User: How does this nanobody sit on its target, an MmcQ/YjbR family DNA-binding protein from Cytophagales?

Target: MSSLHDFKSLALSLDGAKEQIHHDKIAFTYRSKIFATLNEKESRSTLKFLPEEQGMLCKVHPTAIFPVPNKWGTYGWTHVLYQEIKPEILLELLKTAYLSVRPNYSFPEE

Starting nanobody: QVQLVESGGGLVQAGGSLRLSCAASGFPSSRYVMAWFRRAPGKEREFVAAIARSSKFTYYTDSVKGRFTISRDHAKNTVSLQMNSLRPEDTAVYYCARLGRSSDPDSPSSYDYWGQGTRVTVSA

Folding the sequences together gives this model.
Amino acid sequence: MSSLHDFKSLALSLDGAKEQIHHDKIAFTYRSKIFATLNEKESRSTLKFLPEEQGMLCKVHPTAIFPVPNKWGTYGWTHVLYQEIKPEILLELLKTAYLSVRPNYSFPEE
Amino acid sequence: QVQLVESGGGLVQAGGSLRLSCAASGFPSSRYVMAWFRRAPGKEREFVAAIARSSKFTYYTDSVKGRFTISRDHAKNTVSLQMNSLRPEDTAVYYCARLGRSSDPDSPSSYDYWGQGTRVTVSA
């Protein structure tokens, strides 16, 4: 399952991704657009997905992946309990969120 | 122009297997949630399975879990449905669809493009 270190490492592995401190949270950005935030105290992250994809992702793991419970959830912001998710799956979630702020990007071949 | 074309339907006896294929053209299917729906005679379309942009994320209706597998072939721009342990209740026209709205992936109204369907008949 994924650690805090795994989360940070995977988020920063994405091309041009940067971290910044925002209050008690860490934000991960591409060109100043936030695609994920990390709440260290609660061991919870929040990822931005396209609204049309959010519903599907929440059904895949409904206890670990669920919308933010306010109007930000309707815009695609989604809580992810990363300690309940394997690192390879967490990377795919982070890639999906990254595409929400960089829609024309193609990931290098694995 | 967006087009979805299903193939692989046919007649099979209960307990048998079929593999359905959905050829996508006019768009890269890997950038969309893709799904299979089915319509039994006299019934409305019902959700069967979906695959997210990442092929690691799949979701199934309860009645097909463990028997059906949705997958994506990136090189051929196709989405497939492997159907094992088929039952007479699986008899339907099967449709491939592309998610266009996020309100409910189980709802046909959330999908903006549909194939023509491929018929699957499971005999007792």

Reply: It rests mainly against helices. CDR2 places binder F57 among target L57, I89, E92 and L93, while binder R53 forms a salt bridge with target E53. Binder V33, A50, A52, Y59 and P105 surround target M56, and binder D106 pairs with target K59. Numbering is sequential along each chain and follows no antibody scheme.

All structures and binding effects here are computed rather than measured. Each variant is compared with the current lead, initially this starting design.

User: What does R53L+F57M do in CDR2?

Reply: It is predicted to leave binding about the same, so it is not kept. Binder L53 gives up arginine's salt bridge to target E53 and has no stable partner. Binder M57 trades target I89 and L93 for V60. New contacts may compensate: binder R31 reaches target L50, binder S55 meets target T96, and binder S54 switches its hydrogen bond from target E92 to E53.

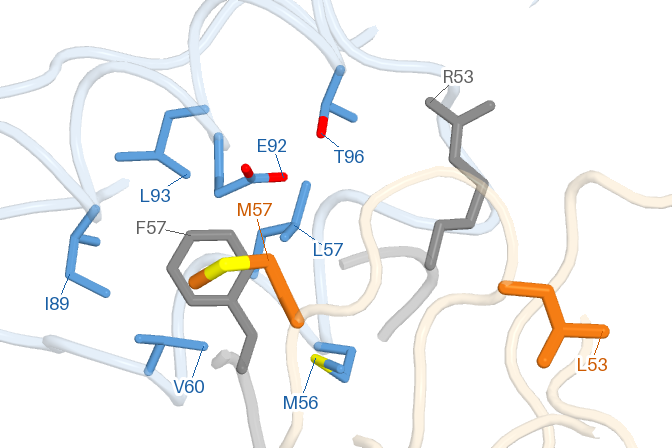
R53L+F57M near target L57, V60, I89, E92 and L93, with old side chains gray, new ones orange and target residues blue. Only one of the repeated predictions is pictured each time, with dashes for its possible hydrogen bonds; the description keeps to bonds found in a majority of the models.

User: What about R101P in CDR3?

Reply: R101P is predicted to be harmless but no help, and the lead stands. Arginine and proline both only graze target E52, which suggests that the positive charge contributes little here.

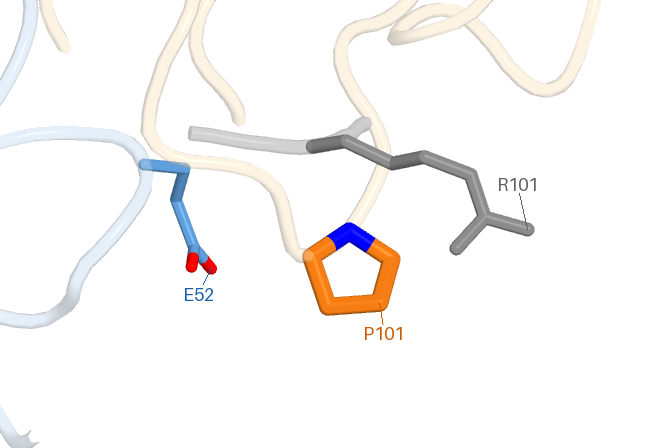
R101P beside target E52.

User: How does V33L in CDR1 fare?

Reply: It is expected to reduce affinity sharply and is dropped. Binder V33 rests against target E53 and M56, whereas the leucine variant cannot be placed reliably on the target. Leucine branches farther from the backbone and may fit this space poorly, though there are no dependable contacts to confirm that.

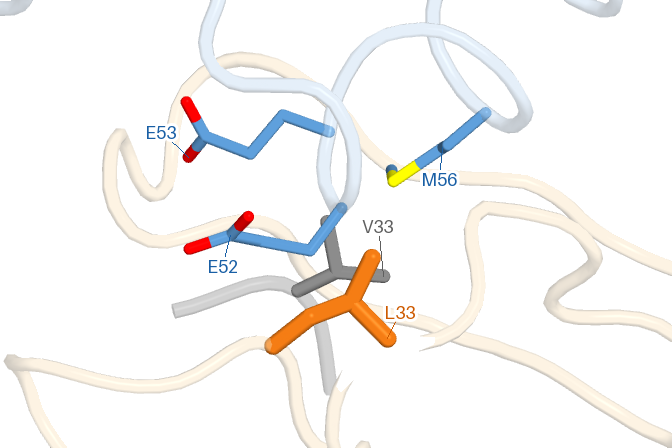
V33L with target E52, E53 and M56.

User: And F57Y?

Reply: F57Y brings a large predicted loss and is set aside. No trustworthy binding arrangement emerges. Binder F57 occupies a mostly nonpolar patch formed by target L57, I89 and L93, so tyrosine's added hydroxyl may lack room or a hydrogen-bond partner.

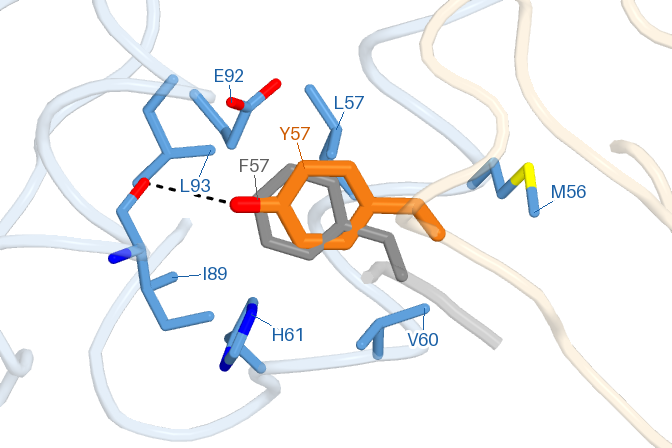
F57Y among target L57, V60, H61, I89 and L93.

User: What happens with I51W+F57W?

Reply: This pair is predicted to weaken binding and is not adopted. Binder W57 keeps phenylalanine's partners, adds target V60 and hydrogen-bonds to target T96, while binder position 51 still only brushes target M56. However, binder V33 leaves target M56, and binder R53 loses its backbone hydrogen bond to target E53. The bulk of either tryptophan may displace these neighbours.

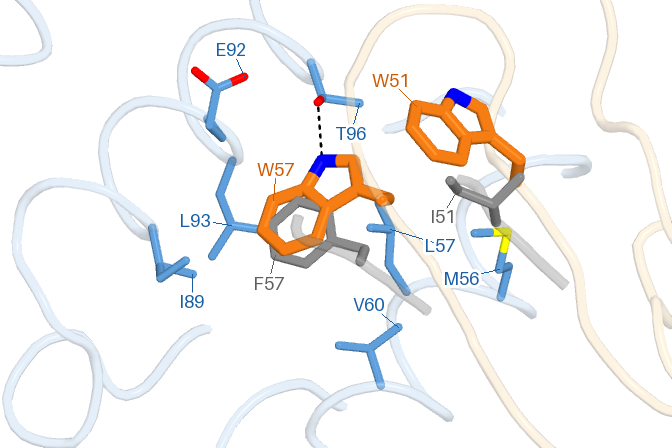
I51W+F57W with target M56, L57, V60, I89 and T96.

User: What about A50M+F57Y?

Reply: It is predicted to be very harmful, so the lead stays. Binder A50 ordinarily touches target M56, but this variant has no reliable placement to inspect. F57Y alone already gives a large predicted loss, so methionine's effect cannot be separated out.

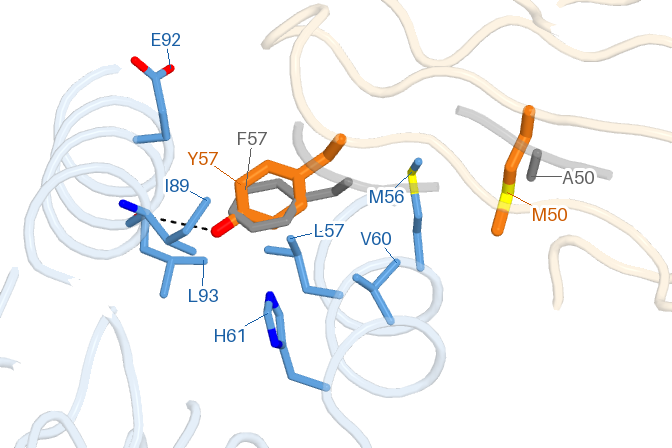
A50M+F57Y near target M56, L57, I89 and L93.

User: What does S29V+R101P do?

Reply: Affinity is expected to stay much the same, and neither substitution is taken up. Binder position 29 in CDR1 makes no lasting contact as serine or valine, and binder position 101 remains at the fringe of target E52.

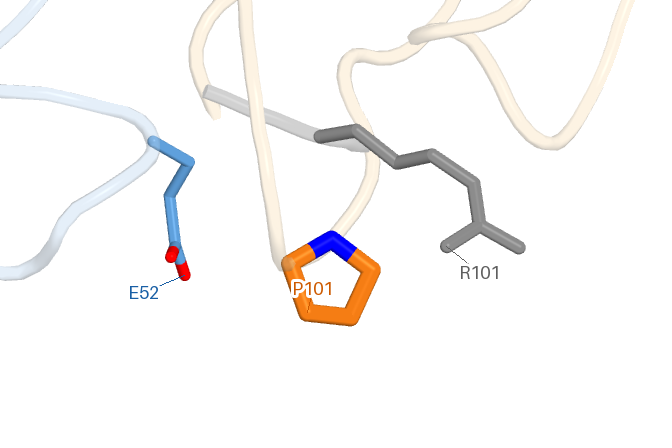
The R101P substitution with target E52.

User: And S103T in CDR3?

Reply: S103T is predicted to be neutral, leaving the lead in place. Binder S103 has no regular partner, while threonine, with its extra methyl group, leans on target P51. That added contact apparently counts for little.

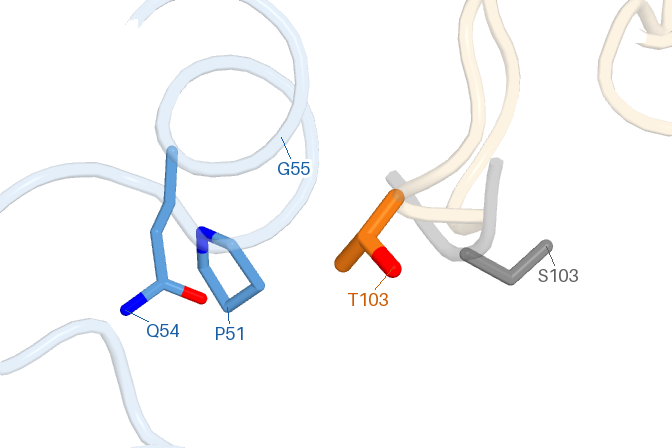
S103T near target P51, Q54 and G55.

User: How does A50V+Y59Q compare?

Reply: It is a predicted loss and is discarded. Binder V50 still meets target M56, but Q59 keeps only target K59, losing tyrosine's contact with that methionine. Binder V33 also leaves target M56, and binder P105 leaves target G55 and K59. The cluster around the methionine seems to loosen, and either substitution could be responsible.

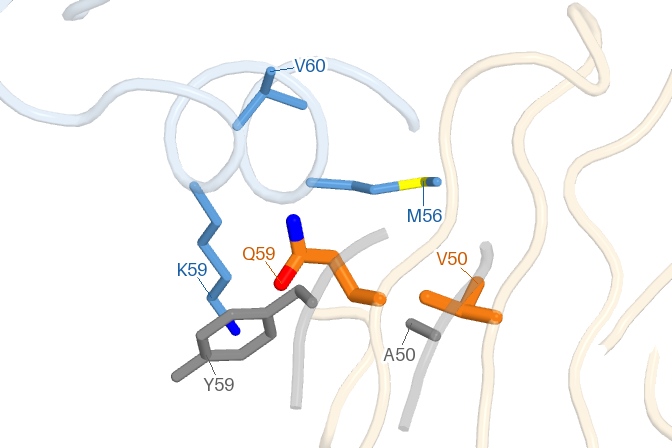
A50V+Y59Q with target M56, K59 and V60.

User: What comes of I51W+D106Q?

Reply: It is expected to reduce affinity and is not kept. Uncharged binder Q106 cannot preserve aspartate's salt bridge to target K59, and binder W51 loses isoleucine's faint touch on target M56. Binder S54's hydrogen bond to target E92 also goes, as does binder P105's contact with target K59. The missing charge pair is a plausible cause, but tryptophan may contribute.

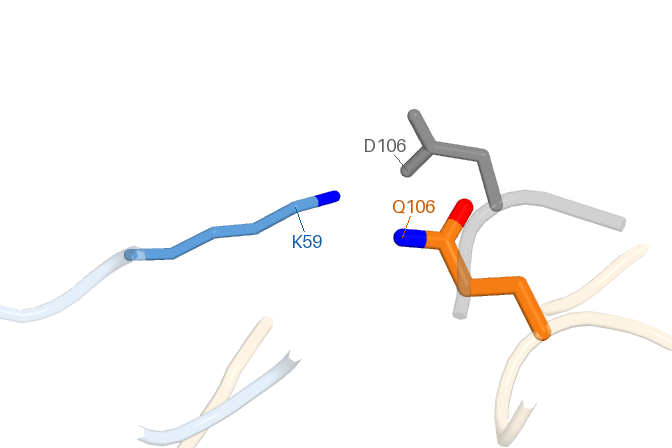
D106Q beside target K59.

User: And A50F+D106N?

Reply: Binding is predicted to weaken, so the lead is unchanged. Asparagine resembles aspartate in shape but lacks its charge, and the salt bridge to target K59 disappears. Binder F50 lies against target M56 while binder Y59 loses that contact, perhaps through crowding. Either change could matter.

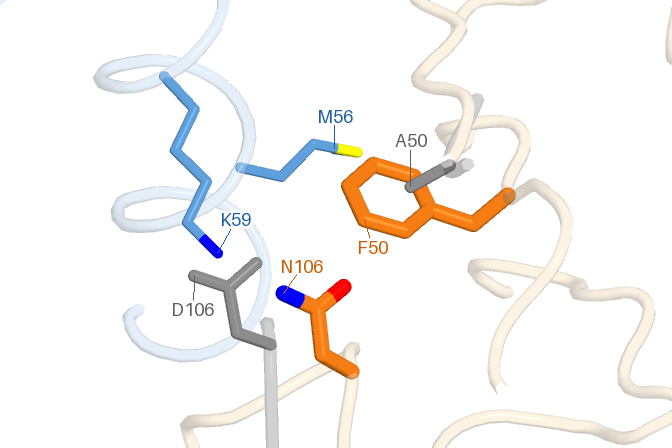
A50F+D106N with target M56 and K59.

User: What does K56A do in CDR2?

Reply: K56A is expected to enhance affinity, and this variant becomes the current lead. Binder K56 lies against target E92 without forming a salt bridge, and alanine retains the contact. The contacts therefore do not explain the gain, though a short side chain may be easier to settle here than a long, flexible one.

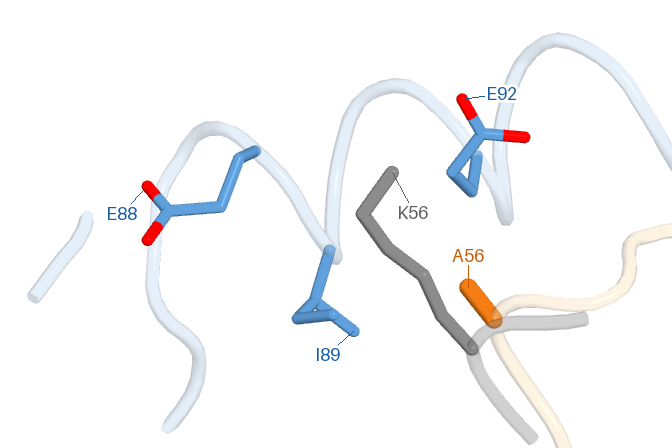
K56A near target E88, I89 and E92.

User: What about V33I+P105F?

Reply: It is predicted to strengthen binding, and both substitutions join K56A in the current lead. In the preceding lead, binder V33 touches target M56, and binder P105 touches target G55 and K59. Now I33 also reaches target E53, and F105 also covers target M56. Binder Y59 lets go of target M56, and binder F57 of target V60.

The larger nonpolar side chains may enclose the methionine better, though neither can be credited alone. Unlike leucine, isoleucine keeps valine's branching next to the backbone, which may explain why position 33 accepts it.

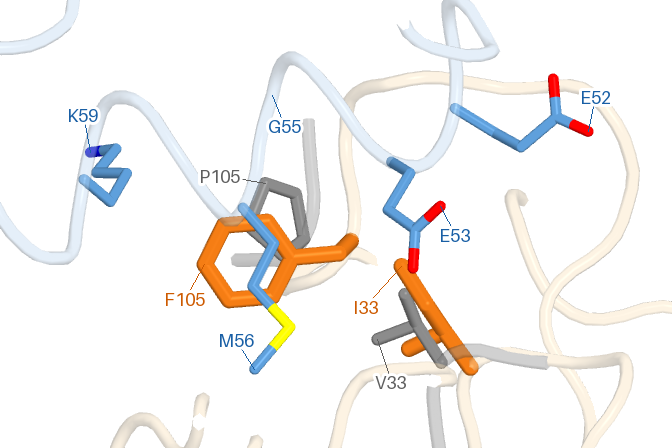
V33I+P105F with target E53, G55, M56 and K59.

User: How does F57L+L99F fare?

Reply: It is predicted to be harmful and is dropped. The binder's new leucine keeps the ring's partners and adds target V60, while binder F99 in CDR3 presses on target E52, which leucine only skims in the current lead. Binder S54 gains packing against target E92, but binder R31 loses target N104. These contacts offer no clear explanation, and touching more residues need not mean fitting better.

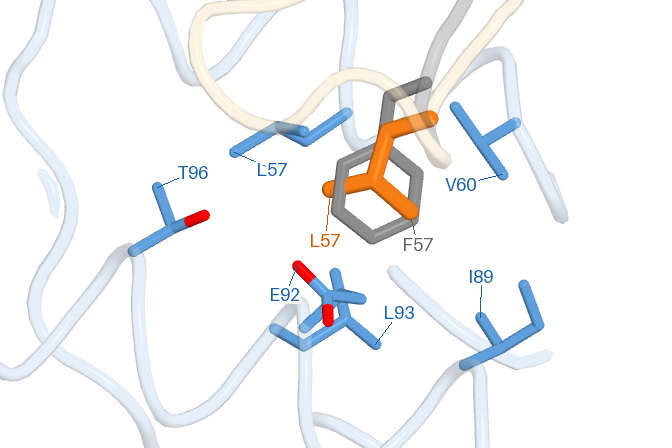
F57L among target L57, V60, I89, E92 and L93.

User: What happens with R31L+F105L?

Reply: Predicted binding is about level, so the lead stays. Binder L31 gives up arginine's contact with target N104, and binder L105 holds target M56 and K59 but loses G55. This suggests that the lost contacts are dispensable and that position 105 need not be aromatic.

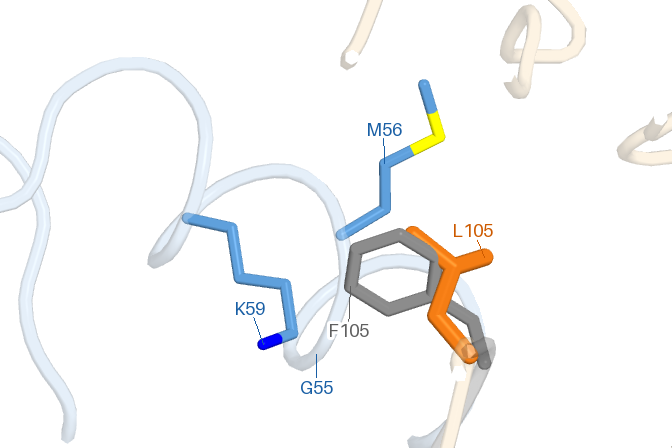
F105L with target G55, M56 and K59.

User: And S103P?

Reply: No appreciable change in affinity is expected, and it is not carried forward. Serine and proline both sit at the edge of target P51, E52 and G55. The loop apparently tolerates proline's rigidity without benefiting from it.

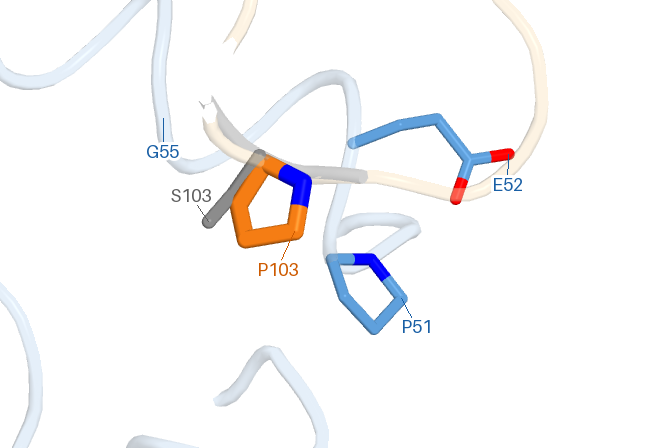
S103P near target P51, E52 and G55.

User: What does L99H+S103R do?

Reply: It gives a predicted loss and is set aside. Binder H99 sits more closely against target E52 than leucine does. Binder R103 goes beyond serine's light touches to rest on target P51 and hydrogen-bond to the backbone of target T74. Binder I33 also gains target E52. Added contacts do not account for a loss, although burying polar groups or immobilizing arginine may cost more than it returns.

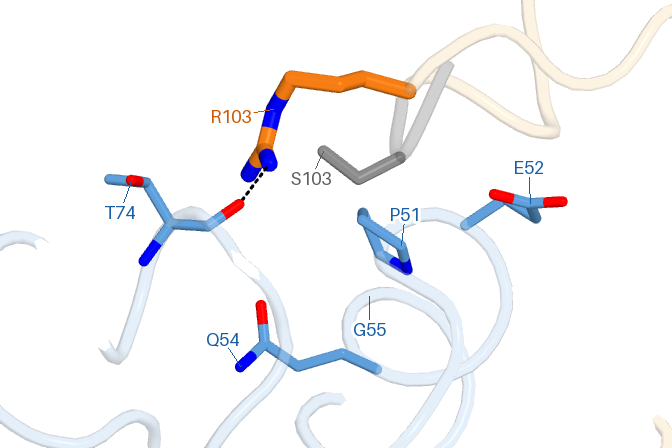
S103R with target P51, E52 and T74.

User: What about T58L+L99F?

Reply: This variant is expected to reduce affinity, so the lead holds. Binder position 58 stays marginal to target M56 and V60, while binder F99 again moves onto target E52. Every variant placing a ring at binder position 99 is a predicted loss, hinting that rings suit this spot beside the glutamate poorly, but each carries another substitution too.

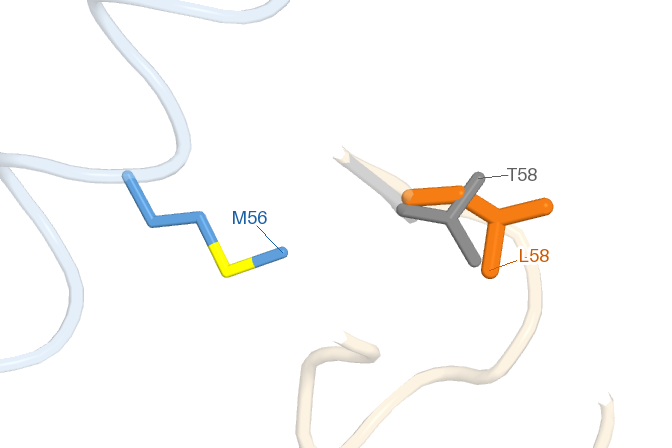
T58L beside target M56.

User: How does R101P+D106E compare?

Reply: It is predicted to be helpful and becomes the current lead. Binder D106 has no persistent contact in the preceding lead, despite its salt bridge in the starting design. Glutamate, longer by one carbon, restores the pairing with target K59. Binder P101 only grazes target E52, as arginine does. Since R101P alone appears neutral in the starting design, the restored bridge is the likelier cause, although D106E is never examined alone.

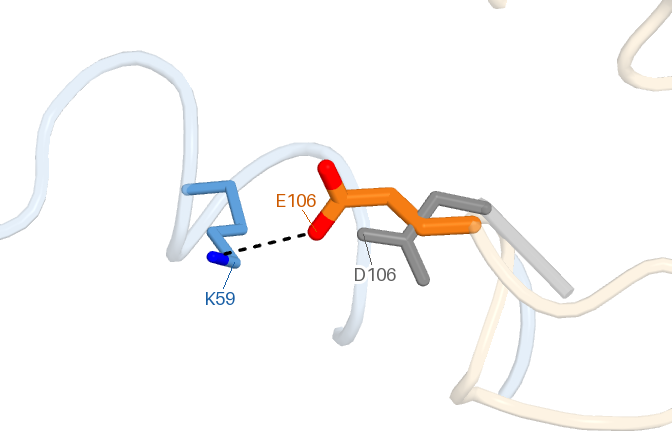
D106E beside target K59.

User: Which design comes out best overall?

Reply: The design carrying V33I+K56A+R101P+P105F+D106E is predicted to bind far more strongly than the start, and its interface is modelled with confidence.

Final nanobody: QVQLVESGGGLVQAGGSLRLSCAASGFPSSRYIMAWFRRAPGKEREFVAAIARSSAFTYYTDSVKGRFTISRDHAKNTVSLQMNSLRPEDTAVYYCARLGPSSDFESPSSYDYWGQGTRVTVSA

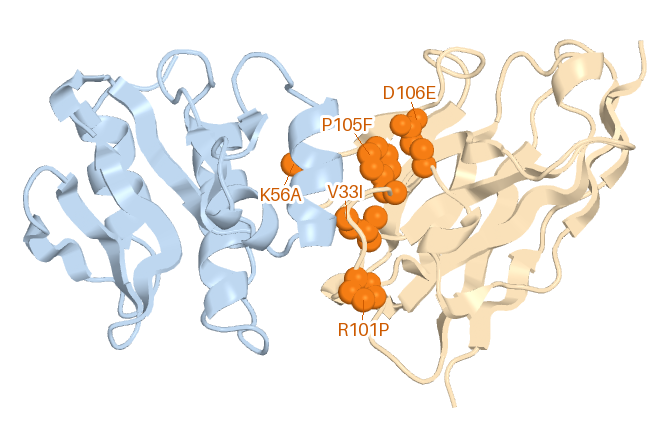
The whole final complex, with the target pale blue, the binder pale orange and side chains that differ from the start as orange spheres.

User: What does this target want from a binder?

Reply: The predictions favor a nonpolar enclosure for target M56, built from binder I33, small alanines at 50 and 52, and a sizeable hydrophobic residue at 105, either phenylalanine or perhaps leucine. They also favor binder F57 on the patch of target L57, I89 and L93. Methionine is tolerated there alongside R53L, without a predicted gain.

Around those patches, they favor alanine over lysine at binder position 56, and an acidic residue at 106 long enough to reach target K59. Binder Y59 rests on target K59 and V60, binder R53 pairs with target E53, and binder S54 hydrogen-bonds to target E92, although those last two interactions appear replaceable.

The clearest things to avoid in the binder are leucine at 33 and tyrosine at 57, each a large predicted loss by itself. With less certainty, because the substitutions come in pairs, the predictions also disfavor rings at 99, uncharged amides at 106, tryptophan at 51 and larger residues at 50. Shape and charge that match the target appear to matter more than extra contact.